The binder, a nanobody, covered a surface made mostly of strands, with an adjoining loop, on a cadherin-like domain-containing protein from Pseudomonadota. All structures and binding outcomes here were computed, and none was checked by experiment.

Target sequence: MIPRTLSIDVTPVDDAFSDANEVLSTAEDTPLGGNVLTGTSSVDGAVNVTQFSVAGDLTVYNAGDTASIAGIGTLRIDANGDFSFIPTANYNGAVPVVTYTLSDGSSTDTSTLSIEVTPVDDAFSDANEV

Starting nanobody: EVQLVESGGGVVQPGGSLRLSCAASGFTISSYILYWYRQAAGIERELIASIFSNGDTFYVDSVKGRFTISRDNSENTMYLQMNSLRAEDTGLYYCAAASYDKGYGYNLDAIDYWGQGTLVTVSS

Here is the predicted structure of the unmutated complex.
């Protein structure tokens, strides 16, 4: 995956900004952190996250709020784009798609964050004991 | 020059306690995710705890309730309080740091800086 090879959406240059939708994975029982604004640009200056939502949850969270995703984990996205996802113990599978709103003070746009929690395949490996 | 320097390791009996420190220089920890890893002999390093810049923490089940990770941004130092130590806690303990704002390129868990490790030995 090359983060800056994502084609710039054709409409952001008119009155929004270009960003990359985030598709990430982490292992079961492994927290994930990063920044959703990596590769994001705007002609009007700094880009911030203002709010986010989780598919299937009607709550609109402000940047800096922590969303509790029942049975899956917790997610926080800060205004500077920093995010933390802490999976519930032993969960694996997709996290519901997260939609976040960006603003540069003049215009807004939305983008998505997709997280997969991969199983720790600790299928009892009898071939080679540790 | 960027460094992470662990200290506080030593020999302790089962049931005992140690407090590890990880002092950072050359960068400011306040905007980093910080980690403690442990490596037993002949085994790959394993994550045991992490602390996000916002203070959120994560622990693996084997240490949960016994270990406490913390950070003191004003001292540029992270800590690991280890209580109720067991023989299986023996190993090299590394601190690590990852930046939120490096273009992480979707390569998960990329660590920017590693310490050199401090040895913890739990034996009777």
């Amino acid at each position: 995956m090359i983060p800056r090879t994502l084609s710039i959406d054709v409409t952001p240059v008119d009155d929004a900004f270009s960003d990359a939708n985030e598709v990430l994975s982490t292992a079961e029982d492994t927290p994930l952190g990063g920044n959703v604004l990596t590769g994001t640009s705007s002609v009007d200056g700094a880009v911030n996250v203002t709010q986010f939502s989780v598919a299937g949850d009607l709550t609109v969270y402000n940047a800096g709020d922590t969303a509790s995703i029942a049975g899956i984990g917790t997610l926080r996205i800060d205004a500077n784009g920093d995010f933390s996802f802490i999976p519930t113990a032993n969960y694996n599978g997709a996290v519901p798609v997260v939609t976040y709103t960006l603003s540069d003070g003049s215009s807004t746009d939305t983008s998505t964050l997709s997280i997969e929690v991969t199983p720790v395949d600790d299928a009892f490996s009898d071939a080679n004991e540790v | 020059e960027v460094q992470l320097v662990e200290s506080g390791g030593g020999v302790v009996q089962p049931g005992g306690s140690l407090r590890l420190s990880c002092a950072a220089s050359g960068f400011t920890i306040s905007s980093y995710i910080l980690y403690w890893y442990r490596q037993a002999a002949g085994i790959e390093r394993e994550l045991i705890a992490s602390i996000f810049s916002n203070g959120d923490t994560f622990y693996v089940d084997s240490v949960k309730g016994r270990f406490t990770i913390s950070r003191d941004n004003s001292e540029n130092t992270m800590y690991l309080q280890m209580n109720s130590l067991r023989a299986e806690d023996t190993g090299l303990y590394y601190c690590a740091a990852a930046s939120y704002d490096k273009g992480y390129g979707y390569n998960l868990d990329a660590i920017d800086y590693w310490g050199q490790g401090t040895l913890v030995t739990v034996s009777s």

Numbering runs sequentially along each chain. At the start, I33 in the binder's CDR1 lay against target G33. In CDR2, F52 rested on target P31, L32, S84 and I86, N54 on target R76, D56 on target I86, and F58 on target D29 and P31. In CDR3, Y100 met target G34 and D82, and Y104 met target L24. Each trial made one or more swaps in the reference, the best binder up to that point, and was compared with it.

## Trial 1

D109→T left predicted binding about the same. The CDR3 aspartate had made no lasting contact, and threonine only grazed target P31 and L32. The pose shifted and binder Y100 gained contact with target G33, to no clear benefit. The starting design remained the reference.

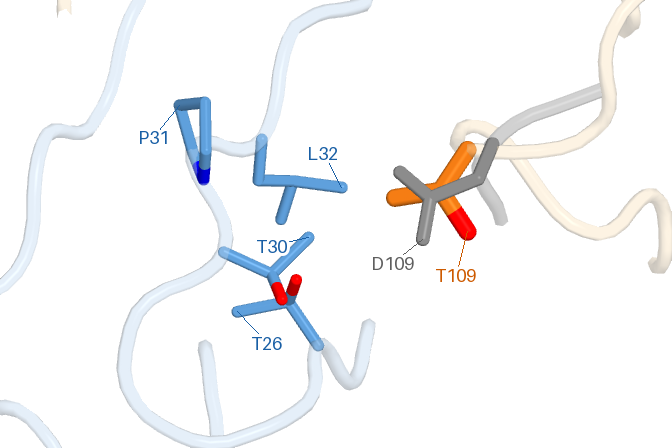
D109→T near target T26, T30, P31 and L32, with the old side chain gray, the new one orange and target residues blue. The close-ups each come from a single predicted structure, whose polar contacts are dashed; only those that persist from model to model count as bonds in the text.

## Trial 2

The predicted effect of G103→H was neutral. This CDR3 glycine had no stable partner, and histidine merely brushed target L24, G33 and G34. The ring apparently found room without settling against the surface, and the swap was not kept.

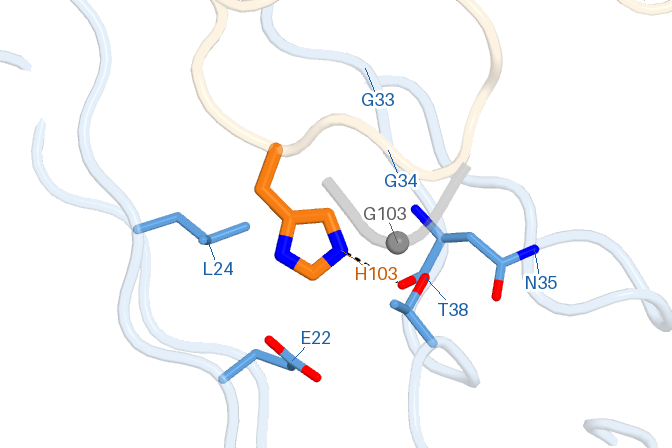
G103→H near target L24, G33 and G34, with the old binder overlaid on the new pose.

## Trial 3

Y106→D was predicted to improve binding. Where the CDR3 tyrosine had made no consistent contact, aspartate sat against target T26 and A27 and hydrogen-bonded to the A27 backbone. The pose shifted, and binder Y104 traded its contact with target L24 for a backbone hydrogen bond with target G33. A short polar side chain probably suited this exposed stretch of strand better than a bulky ring. This variant became the reference.

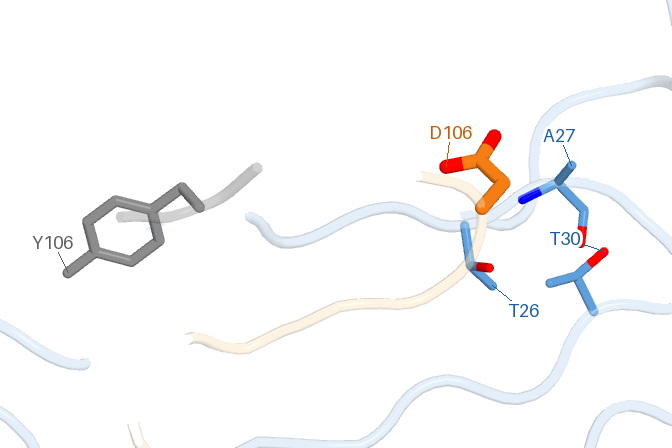
Y106→D beside target T26, A27 and T30, with the old binder overlaid on the new pose.

## Trial 4

Y100→N came out far behind in the prediction. Asparagine kept this CDR3 position's contact with target G34 and its backbone hydrogen bond with target N35, but replaced packing against target D82 with a hydrogen bond. Elsewhere, binder F52 reached target G33, binder S53 bonded to target D82, and binder D56 formed a salt bridge with target R76. Binder D106, however, lost its packing on target T26 and A27 and its bond to A27. The new polar links apparently could not replace the ring and those contacts, so tyrosine stayed.

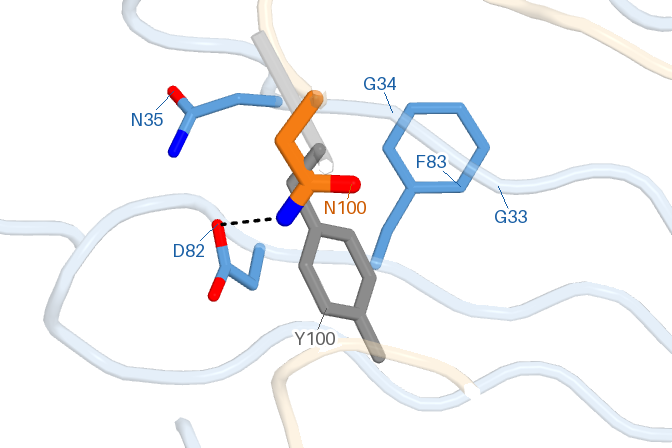
Y100→N among target G34, N35, D82 and F83.

## Trial 5

With Y104→V, the design came out ahead in the prediction. Both residues held target G33 through a backbone-to-backbone hydrogen bond, and binder D106 lost its bond to target A27, so the contacts did not explain the gain. One possibility is that valine, which favors an extended backbone, helped CDR3 lie along the target strand. V104 joined D106 in the reference.

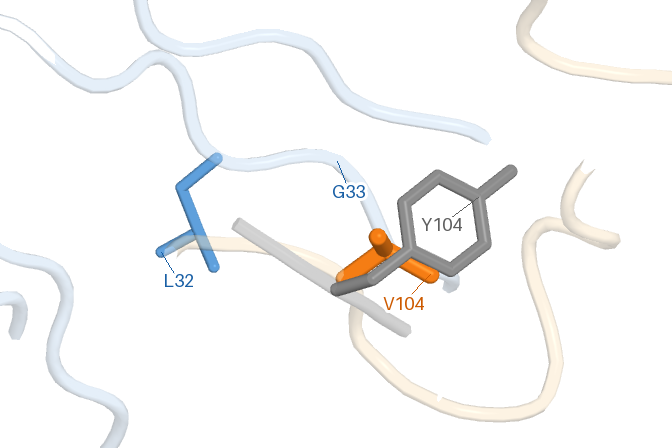
Y104→V beside target L32 and G33.

## Trial 6

N54→F made little difference to predicted binding. Like asparagine, phenylalanine at this CDR2 position leaned on target R76. It also reached target S84, but binder F52 lost contact with target L32, and the two changes may have offset each other. The reference kept N54.

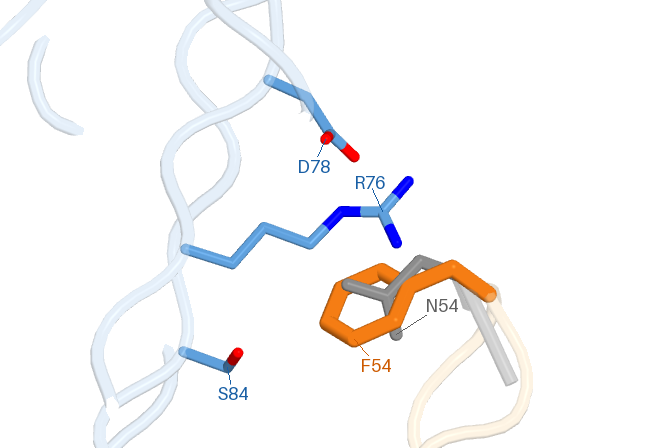
N54→F near target R76, D78 and S84.

## Trial 7

V104→Q + G105→I was predicted to impair binding severely. Glutamine lay against target L24, but the backbone bond from position 104 to target G33 was gone. Glycine had skimmed target T26, T30, P31 and L32, whereas isoleucine found no steady partner. The pose moved, and binder D106 lost its backbone bond to target T26 and its contact with target A27. CDR3 seemed to have been displaced, though neither swap could be blamed alone. Both were dropped.

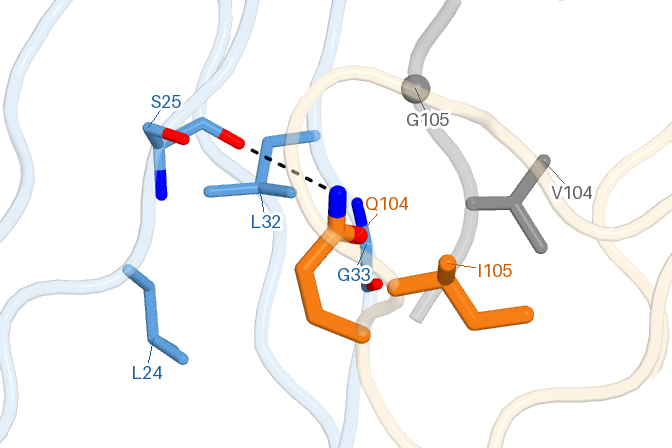
V104→Q + G105→I near target L24, S25, L32 and G33, with the old binder overlaid on the new pose.

## Trial 8

For F52→L + D106→Q, the predicted effect was strongly negative. In the reference, F52 covered target P31, L32, S84 and I86, while D106 engaged target T26, A27 and T30. The variant could not be placed reliably, leaving no new contacts to read. Removing the CDR2 ring, lengthening and neutralizing the CDR3 side chain, or both could have been responsible. The reference stood.

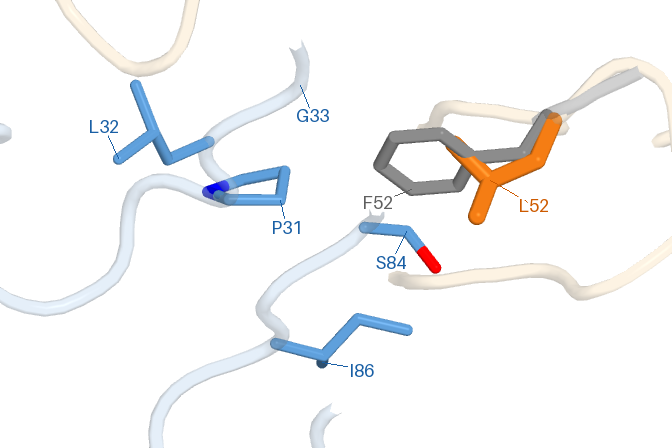
F52→L near target P31, L32, S84 and I86, with the variant overlaid on the earlier pose.

## Trial 9

F52→Y + V104→F was predicted to diminish binding greatly. No trustworthy pose emerged to compare with the packing of F52 or the backbone bond from V104 to target G33. The added hydroxyl might have fitted poorly near target P31 and I86, but the return of a large ring at binder position 104 could also have mattered. Neither swap was carried forward.

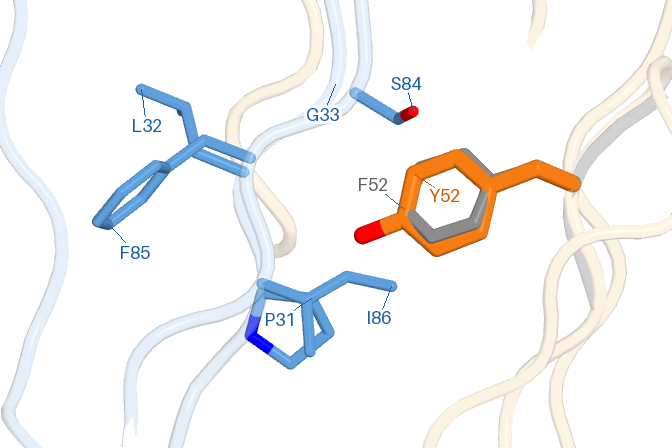
F52→Y near target P31, S84, F85 and I86, with the variant overlaid on the earlier pose.

## Trial 10

G105→H fell far behind the reference in the prediction. In place of glycine's light contacts with target T26, T30, P31 and L32, histidine grazed target D19 and L32 in a shifted pose. Binder V104 and D106 lost their backbone bonds to target G33 and T26, although binder D56 gained a salt bridge with target R76 and a hydrogen bond to target S84. Glycine's small size or flexibility probably let its CDR3 neighbors reach the target, and it was retained.

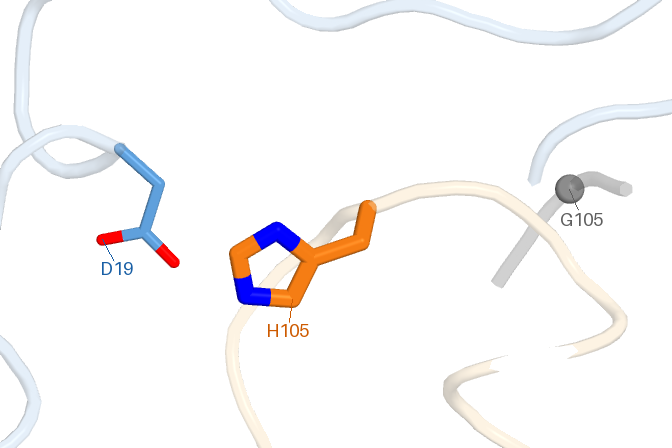
G105→H near target D19, with the old binder overlaid on the new pose.

## Trial 11

F52→R had a large negative predicted effect. The phenylalanine had lain across target P31, L32, S84 and I86, and the arginine variant yielded no dependable pose. A flexible, charged side chain was likely a poor substitute for a flat ring on this mostly nonpolar patch. F52 stayed.

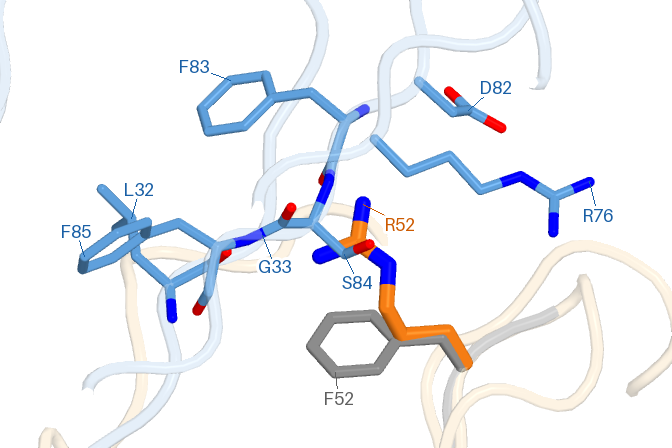
F52→R near target L32, R76, D82 and S84, with the variant overlaid on the earlier pose.

## Trial 12

D56→I + G103→P was predicted to boost binding. In CDR2, aspartate had only brushed target R76, S84 and I86, whereas isoleucine settled against R76 and I86. In CDR3, glycine's faint contacts with target G33 and G34 gave way to proline resting on target L24. Binder D106 also regained its bond to the target A27 backbone. Both swaps added nonpolar contact, and this trial alone could not divide the credit. Both entered the reference.

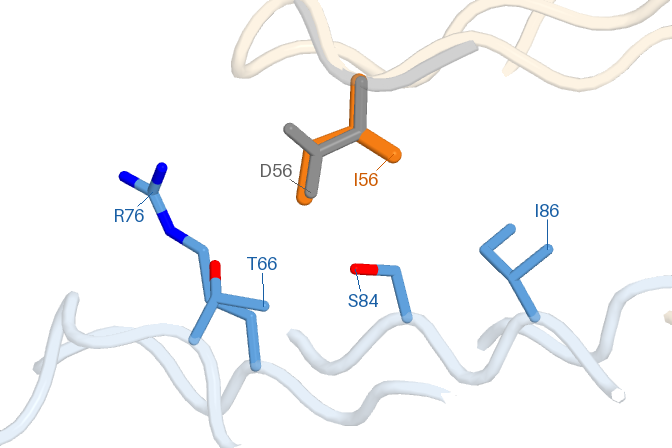
D56→I among target T66, R76, S84 and I86.

## Trial 13

Y100→L + G105→A was predicted to diminish binding sharply. Y100 had engaged target G34, N35 and D82, and G105 had passed close to target T26 and T30 through L32, but the variant's placement was too uncertain to assign contacts. Losing the ring or adding a methyl group in a tight space could each have unsettled CDR3. The reference was unchanged.

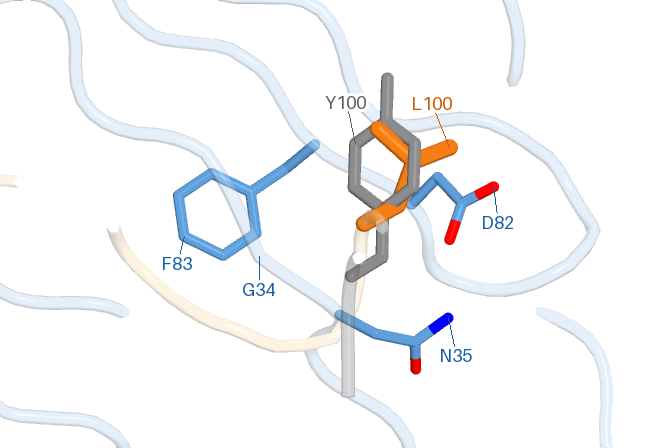
Y100→L near target G34, N35, D82 and F83.

## Trial 14

The prediction put Y100→W + V104→T far behind. Tryptophan kept the tyrosine's contacts and added target F83 and S84, while threonine kept the backbone bond with target G33 and made a further hydrogen bond to it. Binder D106, meanwhile, lost its bond to target A27 and its contact with target T30. These changes did not readily explain so large a drop, but they showed that added contacts need not improve a design. The pair was discarded.

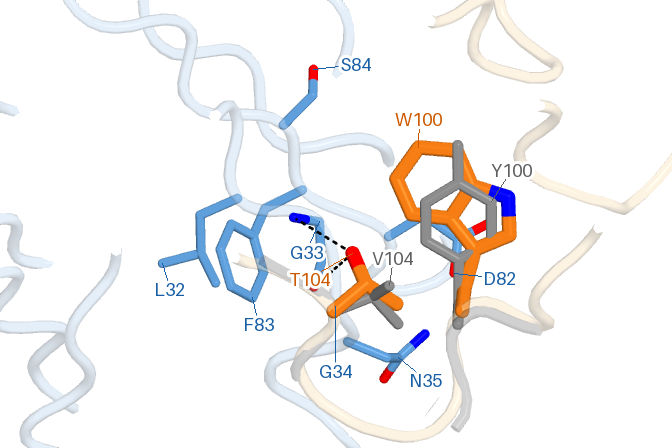
Y100→W + V104→T near target G33, G34, N35, D82, F83 and S84.

## Trial 15

F52→L + Y100→N was predicted to impair binding heavily. The swaps removed the rings that had covered target P31, S84 and I86 on one side and target G34 and D82 on the other, and no reliable pose remained. Y100→N had already fared badly alone, so the leucine's share was unknown. Both aromatic residues stayed.

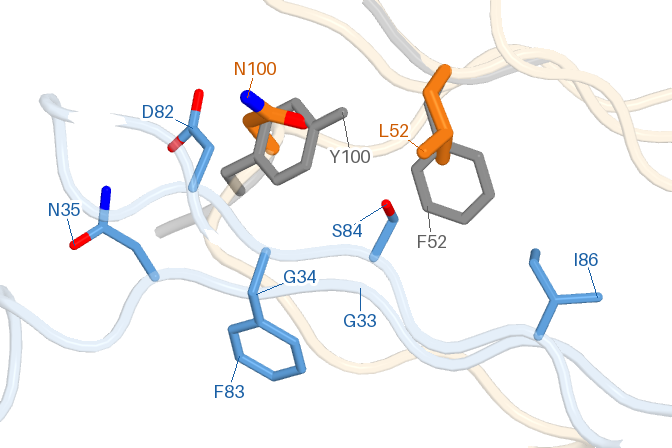
F52→L + Y100→N near target G34, D82, S84 and I86, with the variant overlaid on the earlier pose.

## Trial 16

I56→D came out level with the reference in the prediction. Isoleucine's packing against target R76 and I86 reverted to glancing contacts with those residues and target S84, and binder D106 lost its bond to target A27. Because the variant still carried P103, the gain in trial 12 probably came mainly from the proline, perhaps through its contact with target L24 or a stiffer loop. The reference retained I56.

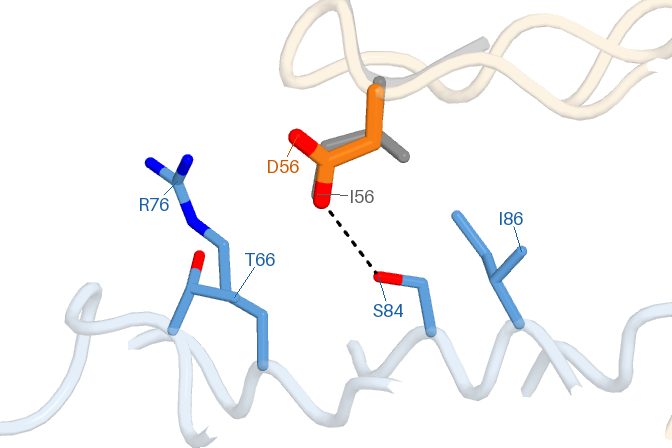
I56→D among target T66, R76, S84 and I86.

## Trial 17

N54→E left predicted binding essentially unchanged. Glutamate still leaned on target R76, but exchanged a hydrogen bond to target D78 for one to target S84 and brought its negative charge close to D78. The new bond may have balanced the lost bond and the repulsion. The swap was not adopted.

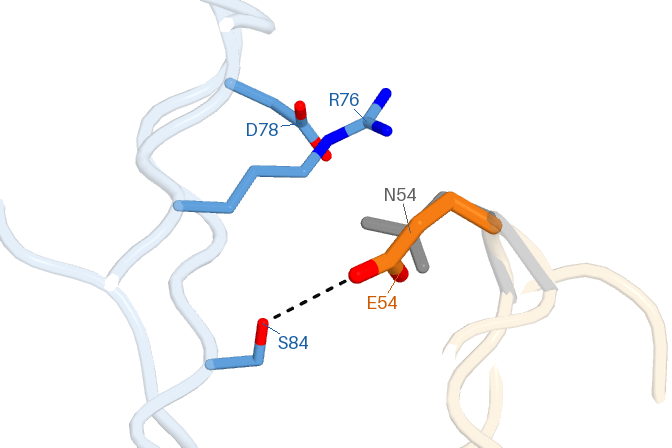
N54→E near target R76, D78 and S84.

## The best design and what the target favors

The best design was the trial 12 variant, carrying D56→I + G103→P + Y104→V + Y106→D. It came out far ahead of the start in the prediction, with a confidently modelled interface.

Final nanobody: EVQLVESGGGVVQPGGSLRLSCAASGFTISSYILYWYRQAAGIERELIASIFSNGITFYVDSVKGRFTISRDNSENTMYLQMNSLRAEDTGLYYCAAASYDKPVGDNLDAIDYWGQGTLVTVSS

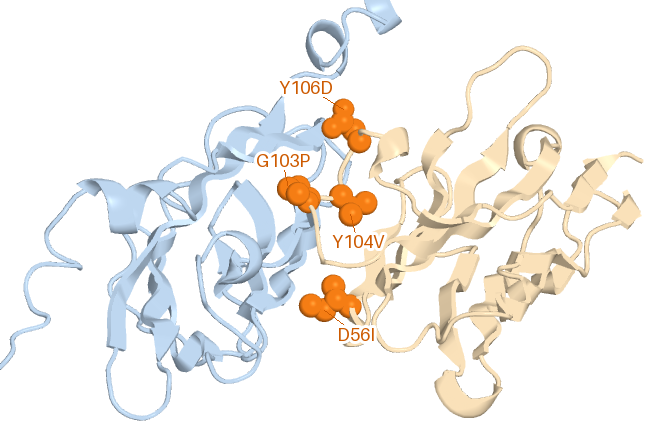
The final complex, with the target pale blue, the binder pale orange and side chains that differ from the start shown as orange spheres.

The predictions favored two aromatic anchors on the binder: F52 over target P31, S84 and I86, and Y100 against target G34 and D82, with its backbone bonded to target N35. Binder I33, F58 and framework L47 added surrounding contacts but were never varied. Along CDR3, the preferred residues were compact: proline at 103 against target L24, valine at 104 with its backbone paired to target G33, glycine at 105, and aspartate at 106 against target T26, A27 and T30. Binder positions 54 and 56, near target R76, tolerated both polar and nonpolar side chains.

The clearest things to avoid in the binder were arginine at 52, asparagine at 100 and histidine at 105, each predicted to be very damaging alone. Other replacements at those positions were tried only in pairs, and all came out far behind. Overall, the predictions favored keeping both rings and a close-fitting CDR3, and extra hydrogen bonds or salt bridges did not make up for disturbing them.